# Fitting an antibody to ribosomal protein uL22

A protein surface that mixes charged and oily side chains poses a chemical problem. Covering the oily parts is favorable, but stripping water from a charge is costly unless a partner takes the water's place. An antibody Fv faced such a surface on the helices and loops of large ribosomal subunit protein uL22. All structures and outcomes here came from computation, and none was measured.

Target sequence: MTKLDTTAEVKAIARYVRMSPLKVRRVLDQIRGRSYREALIILEFMPYKACEPVLKVLRSAVANAEHNEGLEPADLVVSQAFADGGPSLRRFRPRAQGRAYQIRKPTCHITVAVAPALADN

Starting antibody: VH: QVQLVQSGAEVKKPGASVKVSCKAFGYTKNVRRQHWVRQAPGQGLEWVGWISLRTAKPNYAQKFQGRVTMTRDTSISTAYMELSRLRSDDTAVYYCARRDYEEGGRIIWGQGTMVTVSS VL: DIQMTQSPSSVSASVGDRVTIACRASESIETFANWYQQRPGKAPQLLIYAASNPQSGVPSRFSGSGSGTDFTLTINSLQPEDFATYYCQQHWSRRKTFGGGTKLEIK

Predicted structure:
């Protein structure tokens, strides 16, 4: 088990992503606990639309870790990866007979955190 | 303000060794690594290696494996780079550098140490 | 080690010109390219980190772009103080490497 320096943990958040949190979570589940390099490979080859916003958040977390905390990308592990439900976007579709019905479009907030491994940091 | 001050210029013969020091002065922030970069006269920058200031574990460019040793002494805030079996093409200015991530990721450079290898 | 190839090796330009400098990595480095400016007789200074992010205090005329293997530094509306040598550098791997440099000269 790789021990992480959680005092050096750095995160990024994307808010109001127009995607179901459930669809995003299955991508996040695949990268949680993976090194940054492994996570990049996973996100490149998974065939889900949710990979794009997850990759953007992951890249932001790693860029912040490298620039603001002096952490090497090669040493970083995805320490947290989760999605919170956001507000639903409400749409109305016209119907015959003058009635509209509501379609709900889900949104979510994606959080990815990275931390260095405790060995040779 | 943090400063890195390096040891003075050195003239060496081929086959000798040189040890350059780099001392940090002023407020020392949480810095994880110190890098060494050299530049031969009229040439580009060449990364030599870095040393972890916490663990003393180094990483060297492949070109310098077996000839370079990087060390540090935390009690006097000083890091060292020793290059052995010197050749004339090791003539260069040698810089130390640290990234100070509490200052927005700013890189602090030493003033450089000229090492001349001539017979 | 990852090789960084810069082009051109030198460029001559006038104050007010726009200059673009290219850097190519021998393998993907994702977005982990830095750009440095070095004035004669001085240590290098960081301009751009993570391919496109300007360091604090860098004038807005400097911008970076790219990912994977191809990166560019663009200087809009050159100023007299911009005549220097520019280096790209990868920080994707633990063993860092610099490009060969691009000397920007006034003409």
């Amino acid at each position: 088990m790789t021990k992480l320096d959680t005092t050096a943990e750095v995160k990024a958040i994307a808010r109001y992503v127009r995607m179901s949190p459930l669809k995003v979570r299955r991508v996040l589940d695949q990268i949680r606990g993976r090194s940054y390099r492994e996570a990049l490979i996973i996100l490149e080859f998974m065939p889900y639309k949710a990979c794009e916003p997850v990759l953007k958040v992951l890249r932001s977390a790693v860029a912040n870790a490298e620039h603001n905390e002096g952490l090497e990308p090669a040493d970083l592990v995805v320490s947290q990866a989760f999605a919170d439900g956001g507000p639903s976007l409400r749409r109305f579709r016209p119907r015959a007979q003058g009635r509209a019905y509501q379609i709900r479009k889900p949104t979510c907030h994606i959080t990815v955190a990275v931390a260095p491994a405790l060995a040779d940091n | 303000q943090v400063q890195l001050v390096q040891s003075g210029a050195e003239v060496k013969k081929p086959g000798a060794s040189v040890k350059v020091s780099c001392k940090a002065f002023g407020y020392t922030k949480n810095v994880r690594r110190q890098h060494w970069v050299r530049q031969a006269p009229g040439q580009g920058l060449e990364w030599v290696g870095w040393i972890s200031l916490r663990t003393a574990k180094p990483n060297y460019a492949q070109k310098f494996q077996g000839r370079v040793t990087m060390t540090r002494d935390t009690s006097i805030s000083t890091a060292y780079m020793e290059l052995s079996r010197l050749r004339s093409d090791d003539t260069a200015v040698y810089y130390c550098a640290r990234r100070d991530y509490e200052e927005g990721g700013r890189i602090i450079w030493g003033q450089g140490t000229m090492v001349t290898v001539s017979s | 080690d990852i090789q960084m190839t810069q082009s051109p090796s030198s460029v001559s330009a006038s104050v007010g010109d726009r200059v673009t400098i290219a850097c190519r990595a021998s393998e993907s480095i994702e977005t982990f390219a830095n750009w440095y400016q070095q004035r004669p007789g001085k240590a290098p200074q960081l301009l751009i980190y993570a391919a496109s992010n300007p360091q604090s205090g860098v004038p807005s005329r400097f911008s970076g772009s790219g990912s994977g293997t191809d990166f560019t530094l663009t200087i809009n509306s050159l100023q007299p103080e911009d005549f220097a040598t520019y280096y790209c550098q990868q920080h994707w791997s633990r063993r860092k490497t610099f490009g060969g440099g691009t000397k920007l000269e006034i003409k």

Residues were numbered sequentially along each chain, with VH and VL marking the antibody's heavy and light variable domains. Each step mutated the parent, meaning the best design so far, and was compared with it.

## Step 1: VL p.Ser93Lys

A long, positive lysine replaced a small serine in CDR-L3. The starting antibody could not be placed reliably on the target, so the serine's partners were unknown. Predicted binding was weaker, and the mutation was dropped. The variant's placement was also uncertain, leaving no structural explanation.

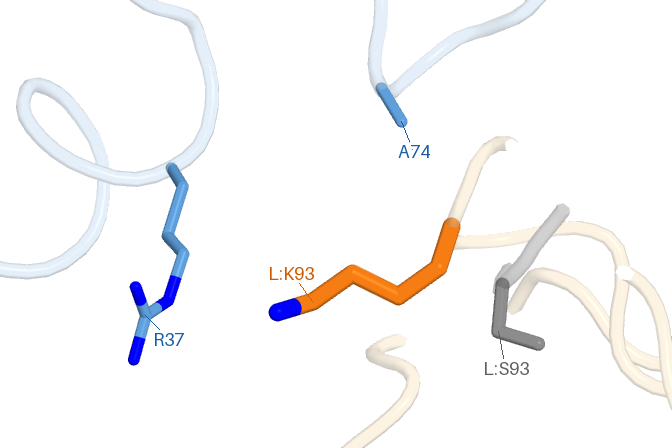
VL p.Ser93Lys, with the old side chain in gray, the new one in orange, and target Arg37 and Ala74 in blue. In every panel, a dashed line is a polar contact in that particular model; the text follows the consensus of the predictions, so the two can differ.

## Step 2: VH p.Arg54Tyr

In CDR-H2, an arginine with no assignable contacts became a neutral, aromatic tyrosine. The modelled interaction got weaker, so the parent stayed. Losing the charge may have mattered, but there was no dependable structure to check.

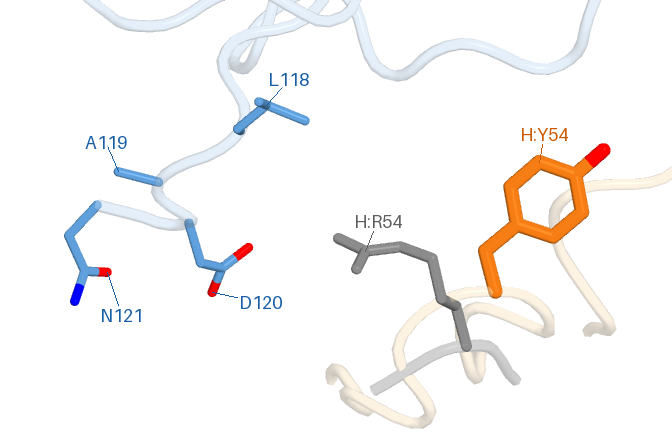
VH p.Arg54Tyr, shown with target Leu118, Ala119, Asp120 and Asn121.

## Step 3: VH p.Arg32His

Histidine, shorter and mostly uncharged, replaced a CDR-H1 arginine whose partners were likewise unresolved. This variant was predicted to bind more weakly and was set aside. Its position on the target remained in doubt.

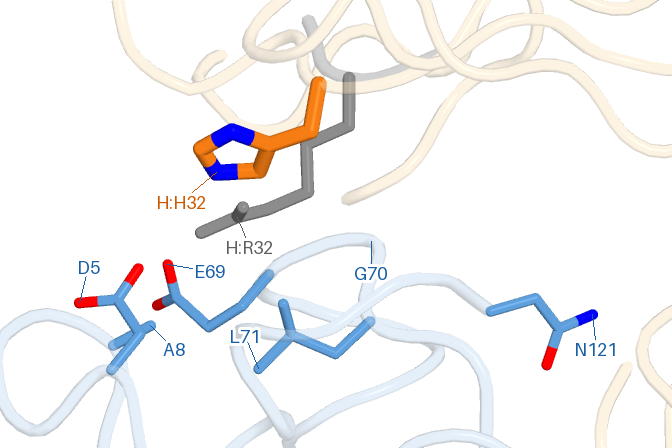
VH p.Arg32His, with target residues including Glu69, Leu71 and Asn121.

## Step 4: VH p.Arg32Asn

The same arginine, still without known contacts, was changed to asparagine. By the model, the antibody was less likely to bind, and arginine was retained. No trustworthy contacts emerged, though the result suggested that a short polar group could not supply arginine's reach or charge.

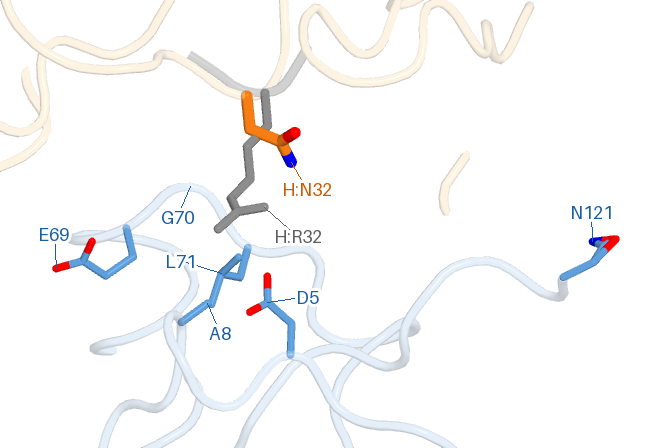
VH p.Arg32Asn, with target residues including Glu69, Gly70 and Leu71.

## Step 5: VH p.Arg99Lys

This mutation exchanged one positive side chain for another in CDR-H3, where the arginine's contacts were undetermined. Predicted binding was about the same, and the parent stood. With neither complex reliably modelled, the tie said little about whether the residues were interchangeable.

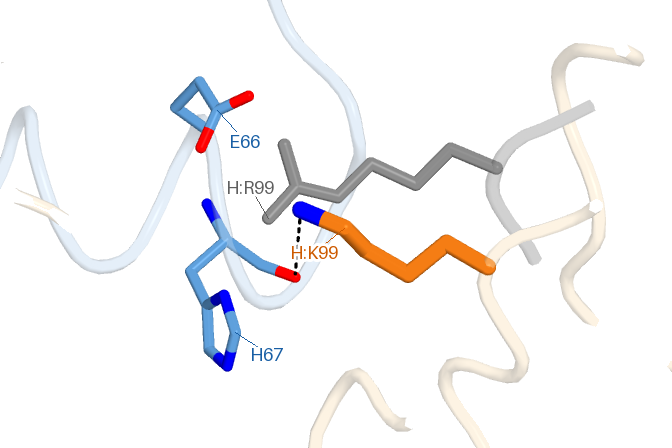
VH p.Arg99Lys, shown with target Glu66 and His67.

## Step 6: VH p.Arg32Gly

Glycine removed the side chain of the CDR-H1 arginine, whose partners were still unknown. The modelled interaction weakened, and the mutation was discarded. Lost charge or a looser backbone could have contributed, but the placement was too uncertain to tell.

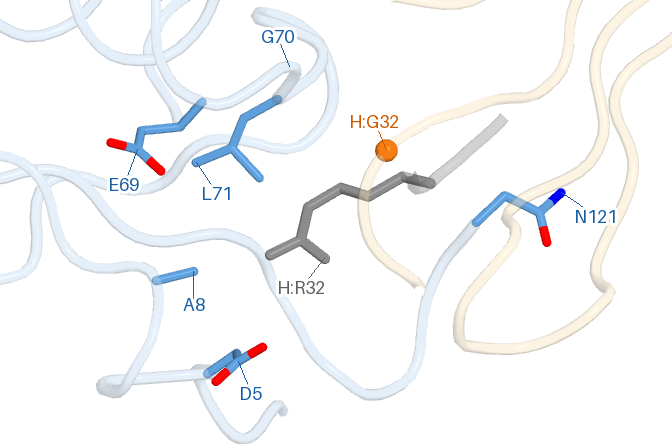
VH p.Arg32Gly, with target residues including Asp5, Glu69 and Leu71.

## Step 7: VL p.Phe32Trp

A CDR-L1 phenylalanine with no established contacts became the larger tryptophan. The variant was predicted to bind more tightly and became the parent.

The antibody now had a credible position on the target. VL Trp32 hydrogen-bonded to target Tyr36 and lay against that residue, Val62, Ala63, Glu66 and Pro73. Its indole offered a broader face than phenylalanine and an NH donor, which probably helped it settle on this partly nonpolar patch.

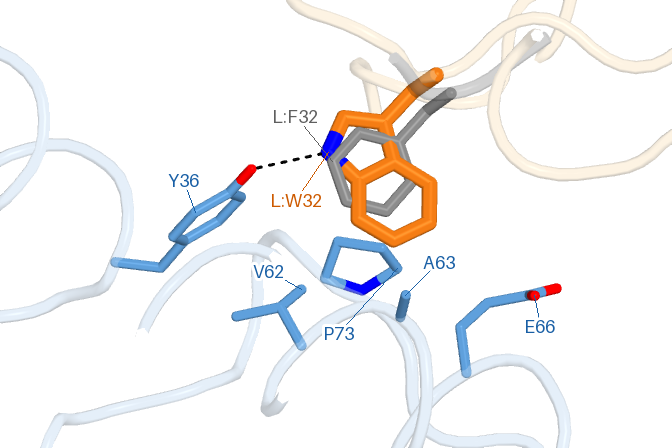
VL p.Phe32Trp, shown with target Tyr36, Val62, Ala63, Glu66 and Pro73.

## Step 8: VH p.Tyr101Arg + VL p.Asn53Arg

Arginines entered CDR-H3 and CDR-L2 together. VH Tyr101 had rested against target His67, Asn68, Glu69 and Gly70, while VL Asn53 had no consistent partner. Predicted binding was stronger, and both mutations were carried forward.

VH Arg101 formed a salt bridge with target Glu69 and a hydrogen bond to the backbone of target Asn68. VL Arg53 hydrogen-bonded to target Ser60 and leaned on target Ala63. Pairing with the glutamate was a plausible benefit, but neither mutation was tested alone, so neither could be credited.

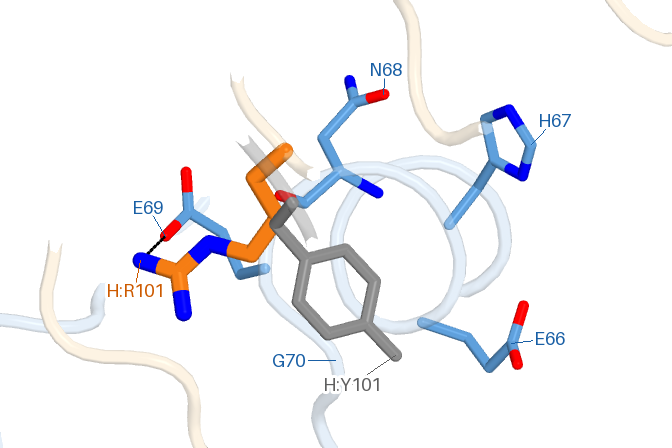
VH p.Tyr101Arg, shown with the target stretch from Glu66 to Gly70.

## Step 9: VH p.Ser52Asn

Asparagine replaced a CDR-H2 serine that had hydrogen-bonded to target Asn121. The modelled interaction was essentially unchanged, so serine stayed. VH Asn52 only grazed target Asp120, while elsewhere VL Arg53 gained packing against target Ser60. The lost hydrogen bond was perhaps worth little, or its loss was offset.

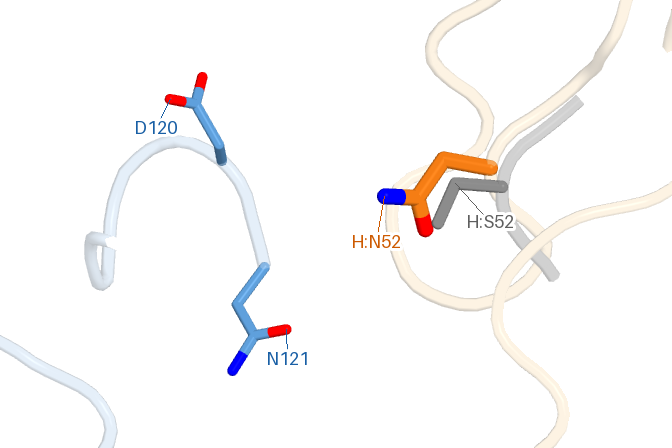
VH p.Ser52Asn, shown with target Asp120 and Asn121.

## Step 10: VH p.Arg32Gly

The glycine mutation recurred in the current parent, where VH Arg32 hydrogen-bonded to the backbone of target Glu69 and lay against target Leu71. Predicted binding was far weaker, and the parent was kept. Glycine made no lasting contact, suggesting that the long side chain had tethered CDR-H1 to this part of the target.

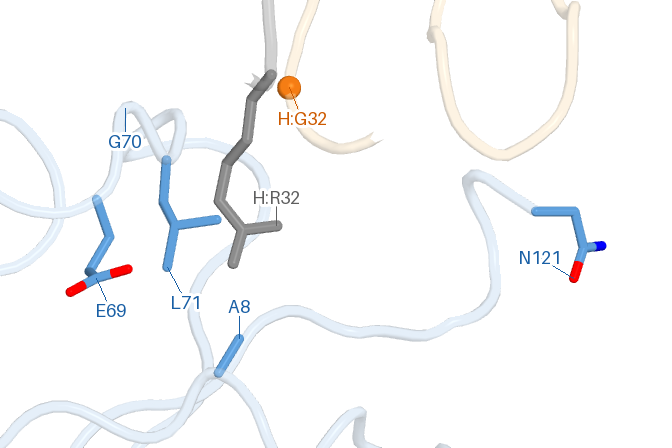
VH p.Arg32Gly, shown with target Ala8, Glu69, Gly70, Leu71 and Asn121.

## Step 11: VH p.Gly105Ser

Serine replaced a CDR-H3 glycine that had only brushed target His67. By the model, this antibody was more likely to bind, and it became the parent.

The serine had no persistent target partner, so its own contacts did not explain the gain. Elsewhere, VH Arg54 gained a salt bridge with target Asp5, VL Glu30 settled against target Tyr36, and VL His91 hydrogen-bonded to target Glu72. Being less flexible than glycine, serine may have acted indirectly through the loop's shape.

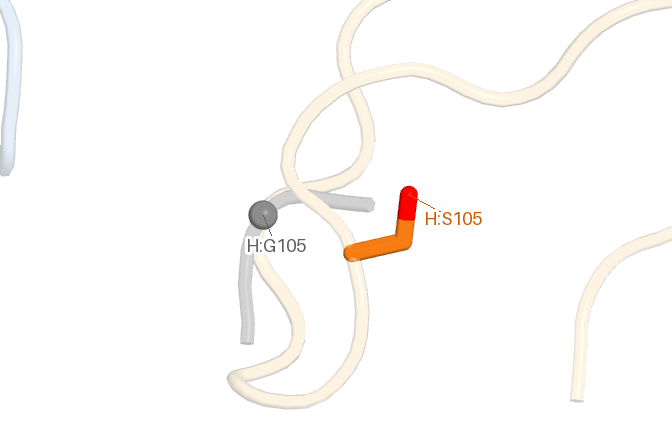
VH p.Gly105Ser, with the old antibody laid onto the new pose and no target residue near enough to draw.

## Step 12: VL p.His91Tyr

The CDR-L3 histidine that touched and hydrogen-bonded to target Glu72 became tyrosine. The modelled interaction got stronger, and the mutation was kept. VL Tyr91 lay against target Glu66 and Glu72, with its hydrogen bond going to Glu66. The longer side chain probably let the hydroxyl reach that glutamate while the ring preserved the earlier packing.

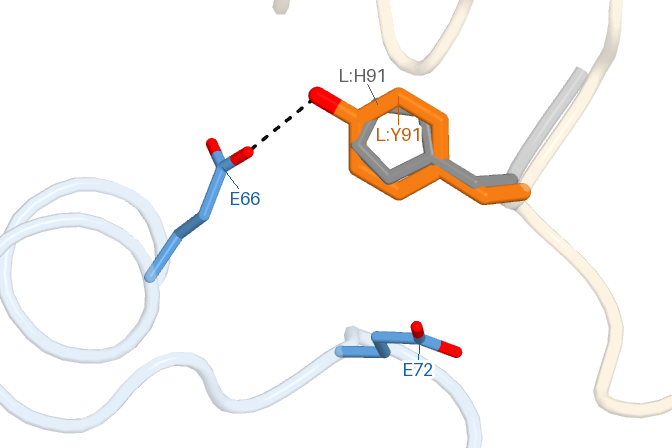
VL p.His91Tyr, shown with target Glu66 and Glu72.

## Step 13: VH p.Arg32Thr + VL p.Trp92Tyr

Threonine entered CDR-H1 and tyrosine entered CDR-L3. VH Arg32 had held target Glu69 by a salt bridge and a backbone hydrogen bond, touched target Leu71 and hydrogen-bonded to target Asn121. VL Trp92 had covered target Tyr36, Leu40 and Pro73. The variant was predicted to bind much more weakly and was rejected.

VH Thr32 had no stable target contact, and VL Tyr92 retained only target Pro73. New packing between VH Arg99 and target Gly70 evidently did not compensate. Earlier substitutions implicated the lost arginine, but the smaller ring's share of the damage could not be separated.

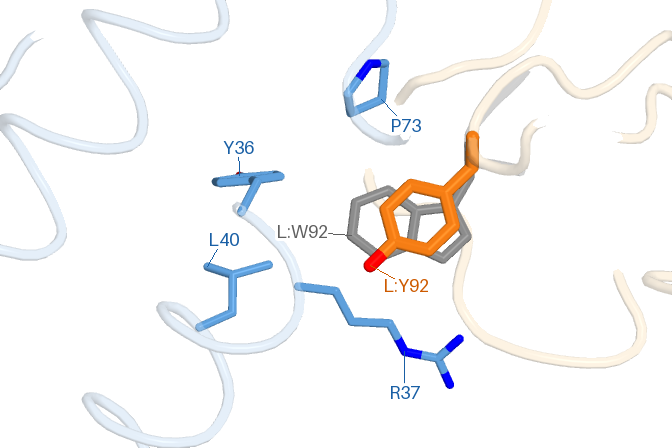
VL p.Trp92Tyr, shown with target Tyr36, Arg37, Leu40 and Pro73.

## Step 14: VH p.Lys29Arg

Arginine replaced a CDR-H1 lysine that made no sustained contact with the target. Predicted binding hardly moved, and lysine stayed. The arginine found no regular partner either, as seemed reasonable for a charge-preserving swap outside the contact surface.

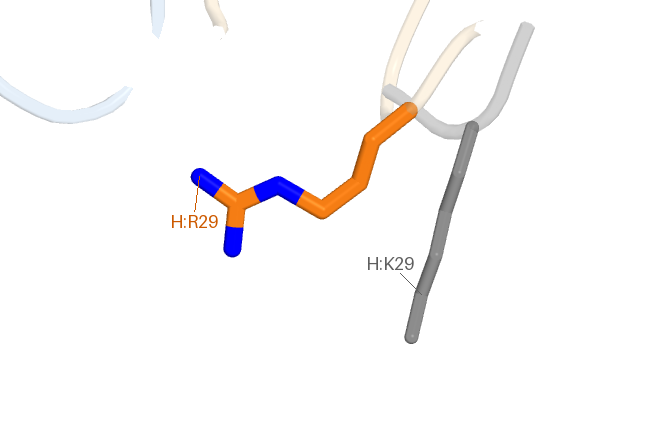
VH p.Lys29Arg, with no target residue near enough to draw.

## The final design and its lessons

The best design came from step 12 and was predicted to bind far more tightly than the start. It carried VH p.Tyr101Arg + VH p.Gly105Ser + VL p.Phe32Trp + VL p.Asn53Arg + VL p.His91Tyr, and its interface was modelled with confidence.

Final antibody: VH: QVQLVQSGAEVKKPGASVKVSCKAFGYTKNVRRQHWVRQAPGQGLEWVGWISLRTAKPNYAQKFQGRVTMTRDTSISTAYMELSRLRSDDTAVYYCARRDREEGSRIIWGQGTMVTVSS VL: DIQMTQSPSSVSASVGDRVTIACRASESIETWANWYQQRPGKAPQLLIYAASRPQSGVPSRFSGSGSGTDFTLTINSLQPEDFATYYCQQYWSRRKTFGGGTKLEIK

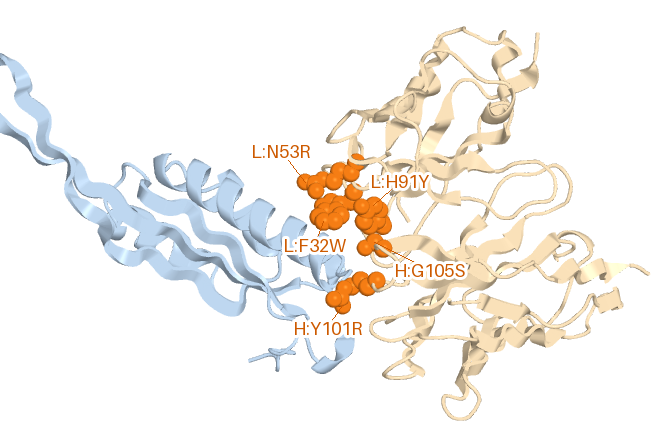
The whole final complex, with the target in pale blue, the antibody in pale orange and side chains that differ from the start as orange spheres.

The predictions favored long, positive side chains facing the target's acidic residues. VH Arg32 and VH Arg101 paired with target Glu69, VH Arg99 with target Glu66, and VH Arg33 with target Glu72 and Asp75. VL Arg94 met target Asp75 and Asp120, and VL Lys96 met target Glu72. With the charges reversed, VL Glu30 paired with target Arg59. Several of these positions were never varied, so their roles rested on modelled contacts alone.

The predictions also favored large aromatics: tryptophan at VL 32 against target Val62, Glu66 and Pro73, and tyrosine at VL 91 hydrogen-bonding to target Glu66. Tryptophan at VL 92, over target Tyr36, Leu40 and Pro73, had less direct support, and serine was preferred to glycine at VH 105 despite lacking a steady partner. The clearest thing to avoid was a shorter, uncharged residue at VH 32, since every design that lost this arginine was predicted to bind more weakly.